The target is a putative restriction endonuclease domain-containing protein from Gemmatimonadota.

Target sequence: MATRERRAPQQDGTAMIAQAHGKADAVSYEDFLRAYDGVRAEWVDGKVVEMSPQTDRRLLIWGFLYKAISGFVAQNEIGGLVGQAGFQVRLSPKVAREPDVFYLSPENEHRFKRTFVDGPVDLAVELISPDSRVRDRRDKFVEYAQSGVREYWIIDPDAETVEVFRLASGVYEPVPLGNPPRVASVVIPGLWIDPAWMWTEKPNEWAAFREWGLI

Starting minibinder: MRKFEIFIALNNIAVWDEEDELMYFFSVEDGEVVFKRPFFDVELDEEIVEEIIEVIEEVLEEYKDEVEELNKKIEENIDKNKVLYIEAER

Predicted structure:
């Protein structure tokens, strides 16, 4: 088997992030998409990173967020689309991630392809675990900012915390939740979430619909 | 030795602290490095925050020309999402 030397990544002025995996066994993005269809995995410069299995708390919070945000967007006729885990987002030629929830605005809906999103989403939401803390708080933080993901939420089910970030010139800045705390989106007009809705034993999106006056 | 990874664009600064596995946020306001306290996060050590500010001040002085060049490109709408990446130790 011939050893393949991988071409060094093109320097674009950002001192980045996921380093090239310099081994001859690099997986092309096209092969990744085919081989990992239906598998929760991410792709960084030829290296595949498989996701840990869901936990009970993350599953319930994830389901709440997807349903609440989807319902808000639909009922208020905001447009765009809300995606769930299991769909790849190709952030750059070297990076594909699989956010737990994402939003594509009407202006960016053309990025929604048959099997992946071709470019940054407008909102990415990650529910973290101890295994993913560095990946979500450092690696994805930088990758999402540099690709142009306008809004990034990091949710820790175990610590019961939410961190909200807004893109500011290639670097994220934190968005205070306020008092009382509310996660307010800048990319989904009018959307706000009380973090306490997520910390109940069985999060219920109908509680959010009620608070928004949708029911 | 405590390692920091520093990301700079315009007046926005993010610092990854490898030891605590935390991202800290700062801005440059009127020539001064201002900590942007996370709203909720873990209990912060004020001594570490002050130490990071000192590191940032040293980096901004040492890499002044690189920062100015990048910021000029960003302001000219060239390479809008680029950052200056610097590793520092204390």
């Amino acid at each position: 088997m011939a050893t393949r030397e991988r071409r060094a990544p093109q320097q674009d002025g950002t001192a980045m992030i996921a380093q090239a995996h310099g081994k001859a066994d690099a997986v092309s993005y096209e092969d990744f998409l085919r081989a990992y269809d239906g598998v929760r995995a991410e792709w960084v410069d030829g290296k595949v990173v498989e996701m840990s299995p869901q936990t009970d708390r993350r599953l319930l919070i994830w389901g709440f967020l997807y349903k609440a945000i989807s319902g808000f967007v639909a009922q208020n006729e905001i447009g765009g689309l809300v995606g769930q885990a299991g769909f790849q987002v190709r952030l750059s030629p070297k990076v594909a991630r699989e956010p737990d929830v994402f939003y594509l605005s009407p202006e960016n809906e053309h990025r929604f392809k048959r099997t992946f999103v071709d470019g940054p989403v407008d909102l990415a939401v990650e529910l973290i675990s101890p295994d993913s803390r560095v990946r979500d708080r450092r690696d994805k933080f930088v990758e999402y900012a540099q690709s142009g993901v306008r809004e990034y939420w990091i949710i820790d089910p175990d610590a019961e915390t939410v961190e909200v970030f807004r893109l500011a010139s290639g670097v994220y800045e934190p968005v205070p939740l306020g008092n009382p705390p509310r996660v307010a989106s800048v990319v989904i007009p009018g959307l706000w979430i009380d973090p306490a809705w997520m910390w109940t034993e069985k999060p219920n999106e109908w509680a959010a619909f009620r608070e928004w006056g949708l029911i | 030795m405590r390692k920091f990874e520093i990301f700079i664009a315009l007046n926005n600064i993010a610092v990854w602290d490898e030891e605590d596995e935390l991202m800290y946020f700062f801005s440059v306001e009127d020539g001064e490095v201002v900590f942007k306290r996370p709203f909720f996060d873990v209990e912060l050590d004020e001594e570490i925050v002050e130490e990071i500010i000192e590191v940032i001040e040293e980096v901004l002085e040492e890499y002044k020309d690189e920062v100015e060049e990048l910021n000029k490109k960003i302001e000219e709408n060239i390479d809008k999402n680029k950052v200056l990446y610097i590793e520092a130790e204390r």

All structures and effects on binding here are computed predictions, presumably reasonable but not measured.

The binder's Phe7 rests against target Val142. Is the p.Phe7Tyr variant predicted to outperform the starting design at binding?

No, they perform alike, and the starting design remains the incumbent. Tyrosine meets the same valine, so its hydroxyl apparently adds little.

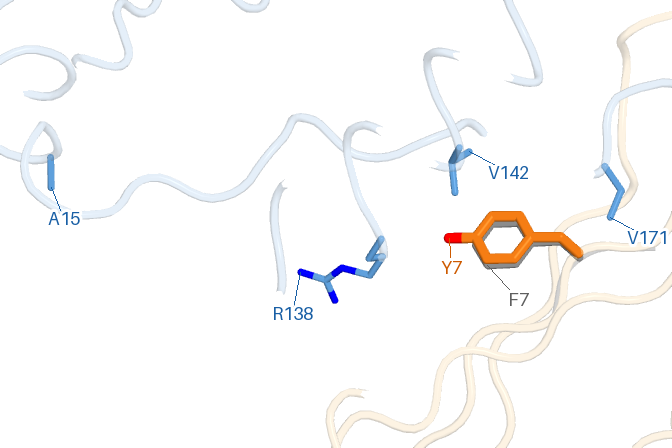
The p.Phe7Tyr site, with the old side chain gray, the new one orange, and target Ala15, Arg138, Val142 and Val171 blue. Throughout, dashed lines are the polar contacts of just the one model drawn; some don't hold up in repeat predictions, and the text doesn't count them.

Binder Leu22 grazes target Arg133, while binder Phe25 lies against target Phe141, Phe165 and Pro174. Is p.Leu22Glu+p.Phe25Tyr one to keep or toss?

Keep; predicted binding improves, and this becomes the incumbent. Glu22 forms a salt bridge with Arg133, despite sitting near the target's like-charged Glu163, and Tyr25 retains the hydrophobic patch. Binder Lys80 also gains a backbone hydrogen bond to target Ser169. This variant cannot separate the mutations' contributions.

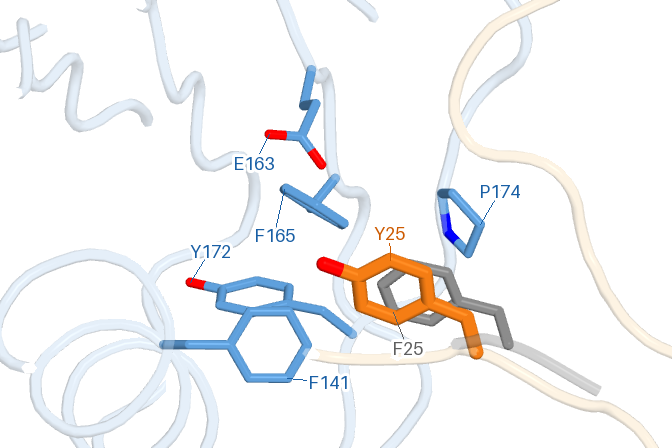
The p.Phe25Tyr site with target Phe141, Phe165 and Pro174.

Binder Ala14 touches target Phe141, and binder Phe40 touches target Asn179. Would swapping the incumbent for p.Ala14Pro+p.Phe40Ile improve our hit?

No, a large predicted setback. The binder cannot be placed reliably, leaving no contacts to interpret. Proline lacks an amide hydrogen and may disrupt the second strand, though Ile40 could also contribute.

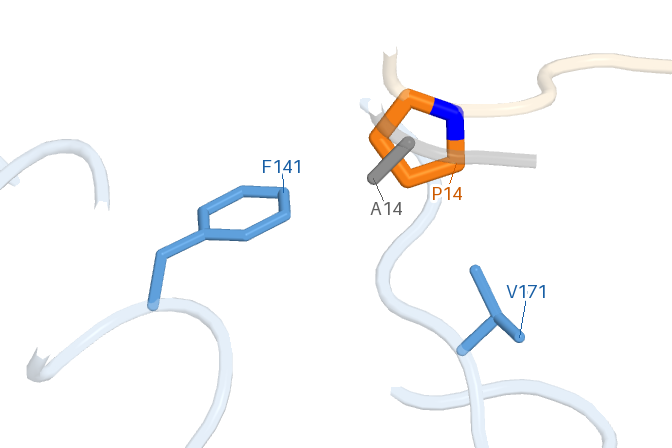
The p.Ala14Pro site with target Phe141 and Val171.

In the incumbent, Phe7 contacts target Met16 as well as Val142. Would you classify p.Phe7Tyr here as affinity-enhancing, affinity-reducing or neutral?

Neutral, by prediction, and it is not adopted. Tyr7 keeps Val142 but leaves Met16, suggesting that either aromatic ring suffices.

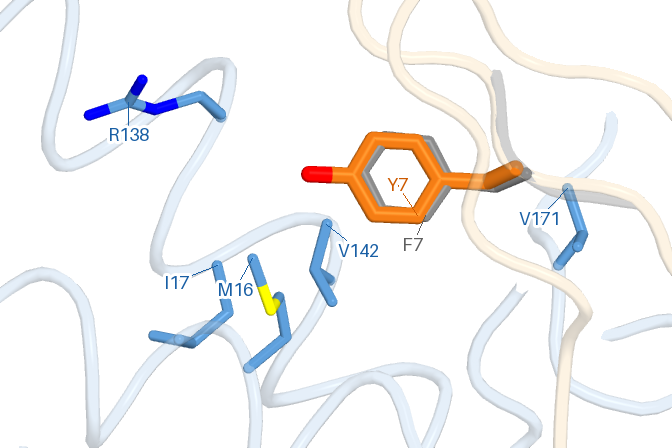
The p.Phe7Tyr site with target Met16, Ile17 and Val142.

On the binder's helix, Glu62 makes a salt bridge with target Arg6. Does p.Glu62Asn outperform the incumbent in modelled binding?

No, they perform alike, so Glu62 stays. Asn62 has no lasting partner, and binder Tyr63 and Glu66 lose contacts along target Arg7 and Pro9. This part of the interface seems to contribute little.

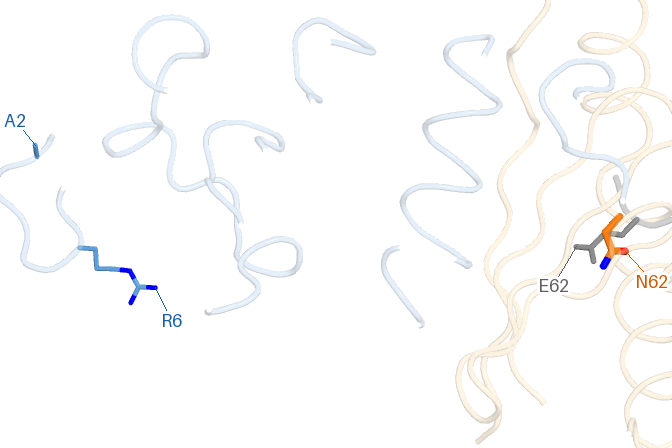
The p.Glu62Asn site with target Ala2 and Arg6.

In the binder's fifth strand, Ile86 brushes target Pro9 and Glu89 brushes target Thr3. Keep or toss p.Ile86Met+p.Glu89Lys?

Toss; predicted binding worsens greatly. Neither new residue holds the target, and the binder shifts, gaining contacts at target Ser169 and Val171 while losing others at Arg6, Arg7 and Pro174. The faint original contacts do not explain so large an effect.

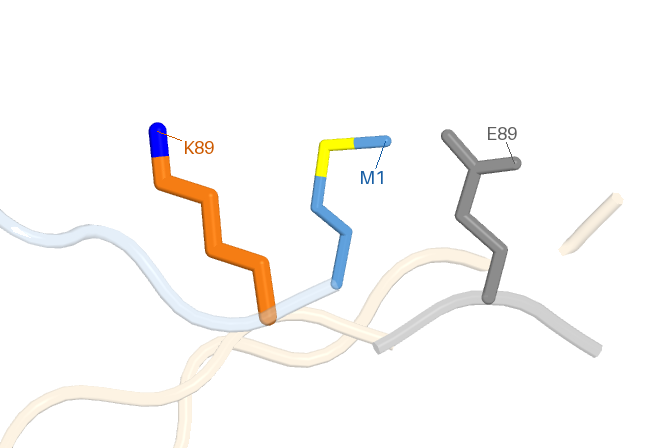
The p.Glu89Lys site near target Met1, with the old binder laid onto the new pose.

Binder Ala14 sits against target Phe141. Binder Tyr85 touches target Gln10 and Met16 and shares a backbone hydrogen bond with Gln10. Would adopting p.Ala14Val+p.Tyr85Glu improve our hit?

No, the prediction is a major setback. Val14 meets target Val171 instead, Glu85 hydrogen-bonds to target Gln146, and binder Tyr25 loses target Phe141 and Phe165. Extra bulk at 14, loss of the ring at 85, or both may be responsible.

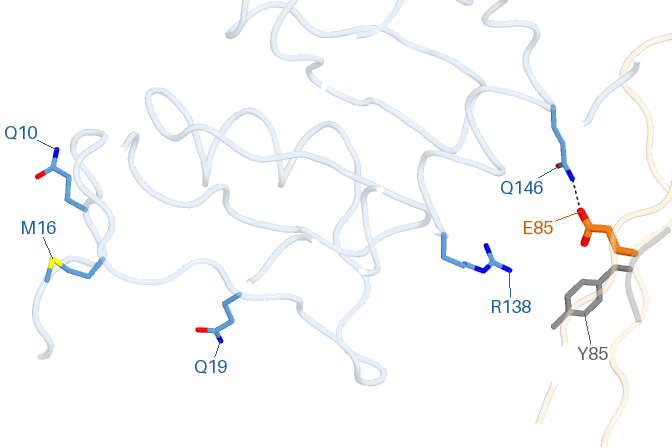
The p.Tyr85Glu site with target Gln10, Met16 and Gln146.

The p.Ala14Thr variant changes only the binder alanine beside target Phe141. Is it expected to enhance affinity, reduce it or be neutral?

It is predicted to reduce affinity and is dropped. Thr14 still touches Phe141, and binder Glu22 gains a salt bridge with target Arg137, but binder Lys36 leaves target Pro174. A branched, polar side chain probably fits this hydrophobic spot less well than a methyl group.

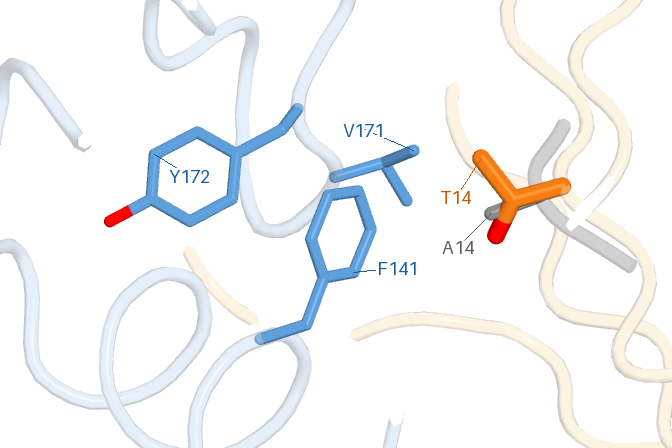
The p.Ala14Thr site with target Phe141, Val171 and Tyr172.

Binder Glu66 leans on target Pro9, and binder Val83 on target Gln146 and Gly170. Does p.Glu66Gln+p.Val83Glu outperform the incumbent?

No, it is predicted to underperform badly. Gln66 makes no stable contact. Glu83 hydrogen-bonds to Gln146, but binder Tyr63 and Tyr85 lose their hydrogen bonds to the target backbone. A longer, charged residue at 83 may displace the adjoining strand, although its effect is not isolated.

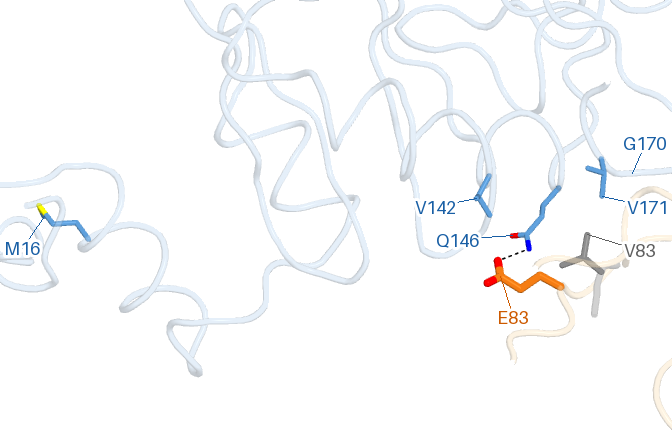
The p.Val83Glu site with target Gln146, Gly170 and Val171.

Binder Val83, the loop residue against target Gln146 and Gly170, changes alone in p.Val83Ala. Binding-wise, keep or toss?

Keep; computed binding improves, making this the incumbent. Ala83 retains Gly170 and forms a backbone-to-backbone hydrogen bond with target Gln11. Binder Ala9 now reaches target Gly170 and Val171, and binder Asn12 reaches target Glu173, though the Lys80 hydrogen bond disappears. The smaller side chain plausibly lets the backbones approach more closely.

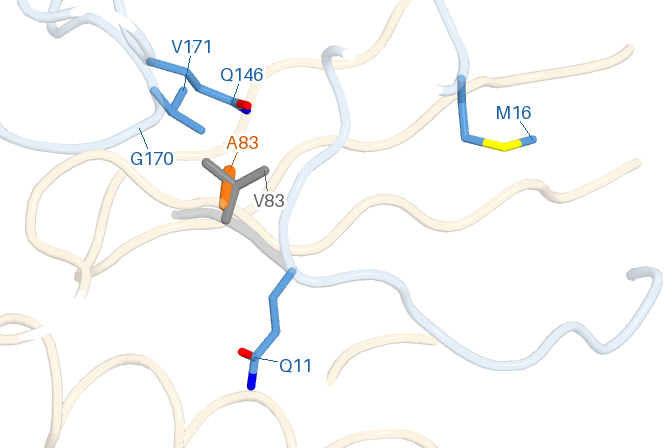
The p.Val83Ala site with target Gln11, Gln146 and Gly170.

Binder Glu5 forms a salt bridge with target Arg138, and binder Lys73 skims target Gln11. Would switching to p.Glu5Tyr+p.Lys73Phe improve our hit?

No, a predicted setback. Tyr5 lies against target Met16, Ile17 and Arg138, while Phe73 finds no steady partner and binder Met23 loses Arg138. The new packing may not repay the lost charge pair, though either mutation could be at fault.

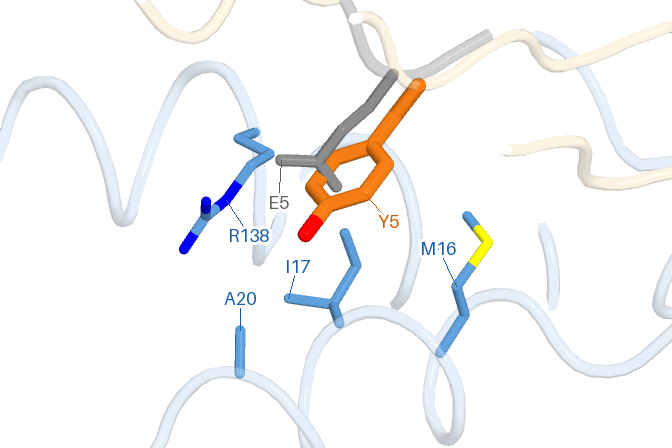
The p.Glu5Tyr site with target Met16, Ile17 and Arg138.

Binder Asn12 contacts target Val171 and Glu173, while binder Glu89 sits near the target's like-charged Glu5. Is p.Asn12Tyr+p.Glu89Arg affinity-enhancing, affinity-reducing or neutral?

Affinity-reducing, as modelled. Arg89 forms a salt bridge with target Glu5 and Tyr12 adds target Ala168, but binder Ala9 loses target Gly170 and Val171. The bulky ring may prop that target loop away, outweighing the better charge match.

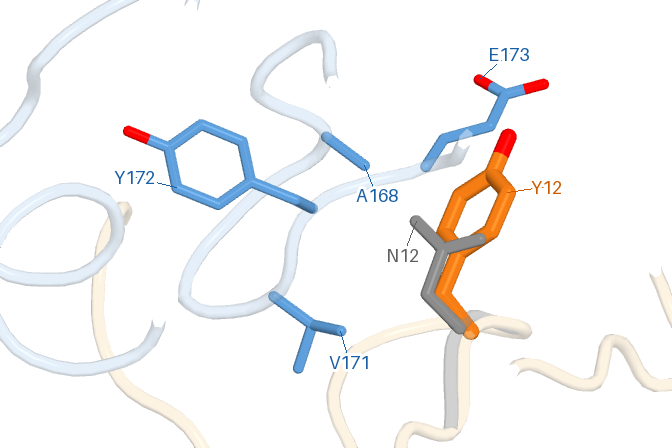
The p.Asn12Tyr site with target Ala168, Val171 and Glu173.

Binder Ile13 only just reaches target Val171. Does p.Ile13Val outperform the incumbent at predicted binding?

No, they perform alike, and Ile13 stays. Valine has no persistent target contact but is also suited to a strand, so little is presumably lost.

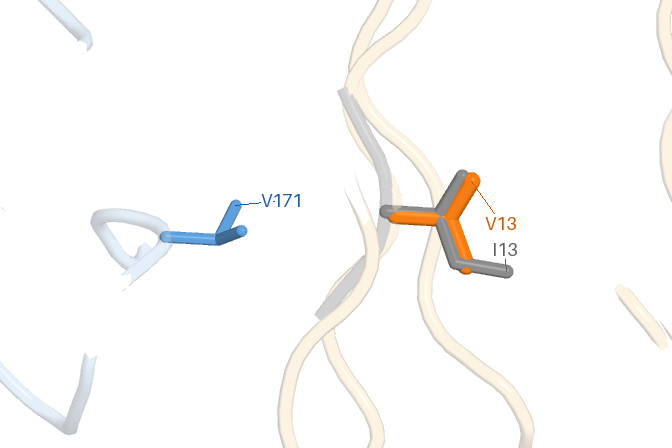
The p.Ile13Val site with target Val171.

Binder Glu87 makes a salt bridge with target Arg7. Should p.Glu87Arg be kept or tossed?

Either; predicted binding is essentially unaffected, and the incumbent stands. Arg87 has no steady partner, while binder Phe40 picks up target Thr161. The salt bridge appears dispensable.

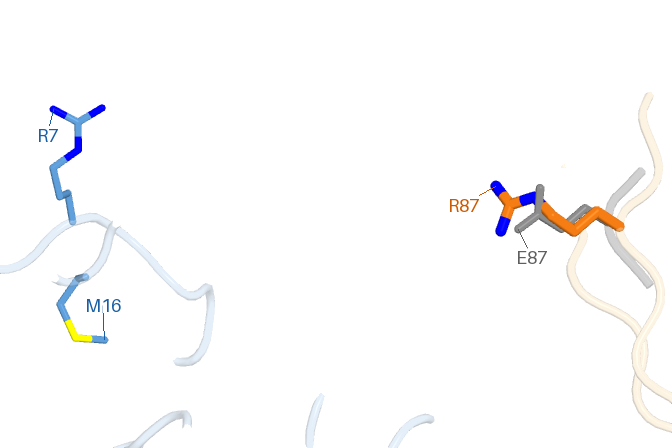
The p.Glu87Arg site with target Arg7 and Met16.

Binder Glu58 grazes target Arg4, and binder Glu62 pairs with target Arg4 and Arg6. Would exchanging the incumbent for p.Glu58Asp+p.Glu62Tyr improve our hit?

No, the prediction is a lateral change, which is not carried forward. Neither replacement engages the target consistently. As with Asn62, losing the charge pairing costs little, perhaps because water competes for these groups.

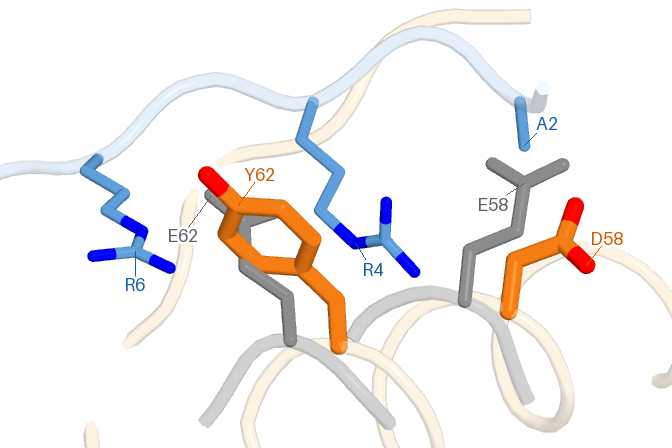
The p.Glu58Asp+p.Glu62Tyr sites with target Ala2, Arg4 and Arg6.

Binder Val59 touches target Arg4, while binder Tyr85 bonds to the backbone of target Gln10 and rests on Met16. Does p.Val59Gln+p.Tyr85Ser count as affinity-enhancing, affinity-reducing or neutral?

Strongly affinity-reducing, in the prediction. Both positions disengage, and the binder shifts, rearranging its contacts around target Val171. Serine can make the same backbone bond, so the ring may be what holds the strand in place, but Gln59 could share the blame.

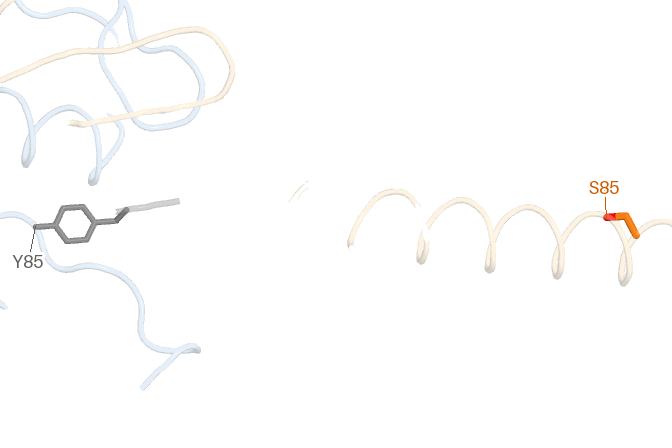
The p.Tyr85Ser site, with the old binder laid onto the new pose and no target residue close enough to draw.

Binder Val59 meets target Arg4, and binder Asn81 meets target Gln146. Does p.Val59Tyr+p.Asn81Leu outperform the incumbent?

No, its computed binding is far worse. The binder moves, Tyr59 merely brushes target Arg6 and Pro9, and Leu81 loses its hold. The backbone hydrogen bond between binder Lys82 and target Gly170 also breaks. Crowding at 59 or a reshaped loop at 81 could explain this.

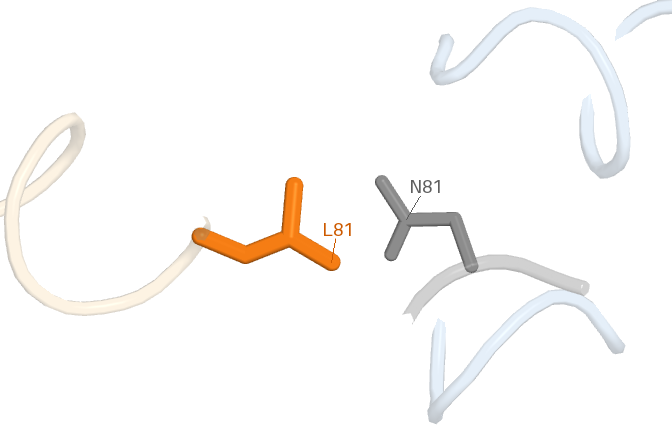
The p.Asn81Leu site, with the old binder laid onto the new pose and no target residue within drawing range.

Binder Tyr25 lies against target Phe141, Phe165 and Pro174. Keep or toss the reversion p.Tyr25Phe?

Toss; predicted binding worsens. Phe25 retains those partners, but binder Asn12, Ala14 and Lys82 lose contacts with target Glu173, Phe141 and Gly170, respectively. This isolates a benefit of the hydroxyl in this background. It may help seat the binder, though no direct hydrogen bond accounts for it.

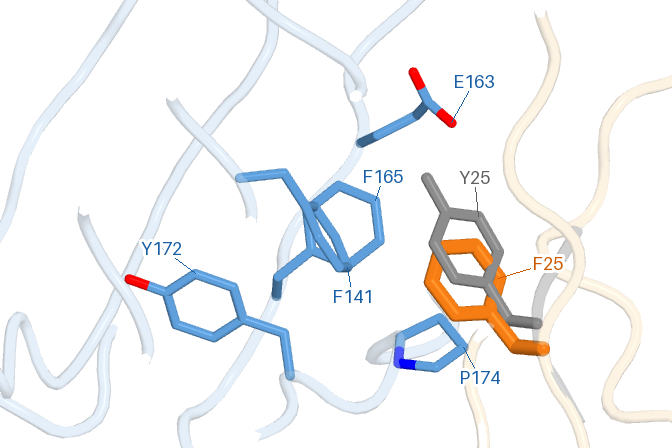
The p.Tyr25Phe site with target Phe141, Glu163, Phe165 and Pro174.

The best design carries p.Leu22Glu+p.Phe25Tyr+p.Val83Ala. It is predicted to bind far better than the start, with a confidently modelled interface.

Final sequence: MRKFEIFIALNNIAVWDEEDEEMYYFSVEDGEVVFKRPFFDVELDEEIVEEIIEVIEEVLEEYKDEVEELNKKIEENIDKNKALYIEAER

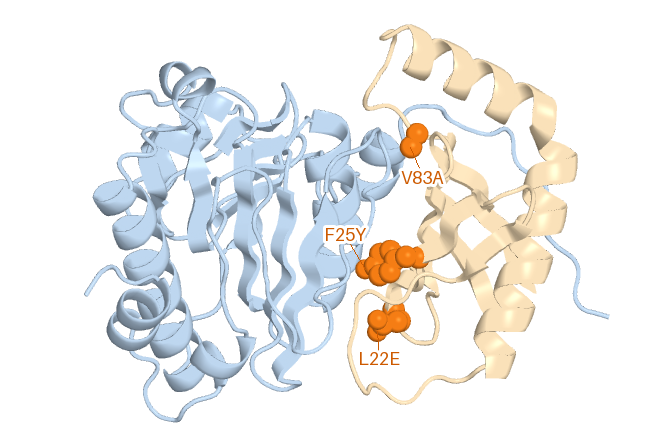
The final complex, with the target pale blue, the binder pale orange and side chains that differ from the start as orange spheres.

The predictions favor a binder whose sheet covers the target's hydrophobic patch at Phe141, Phe165 and Pro174, with tyrosine at binder position 25 and a small alanine at 14. Binder Trp16 and Met23, never varied, extend the packing around target Arg138, and either phenylalanine or tyrosine at 7 serves against target Val142. Binder Glu5 and Glu22 complement target Arg138 and Arg133, although neither is tested alone.

They also favor alanine at binder position 83, in a stretch where Lys82, Ala83 and Tyr85 bond backbone to backbone with target Gly170, Gln11 and Gln10. Salt bridges from binder positions 62 and 87 look optional. Avoid enlarging binder Ala14 or removing the Tyr25 hydroxyl. On the weaker evidence of paired mutations, be wary of bulk at 12, charge at 83, a positive residue at 89, and replacing the binder's Val59, Asn81 or Tyr85.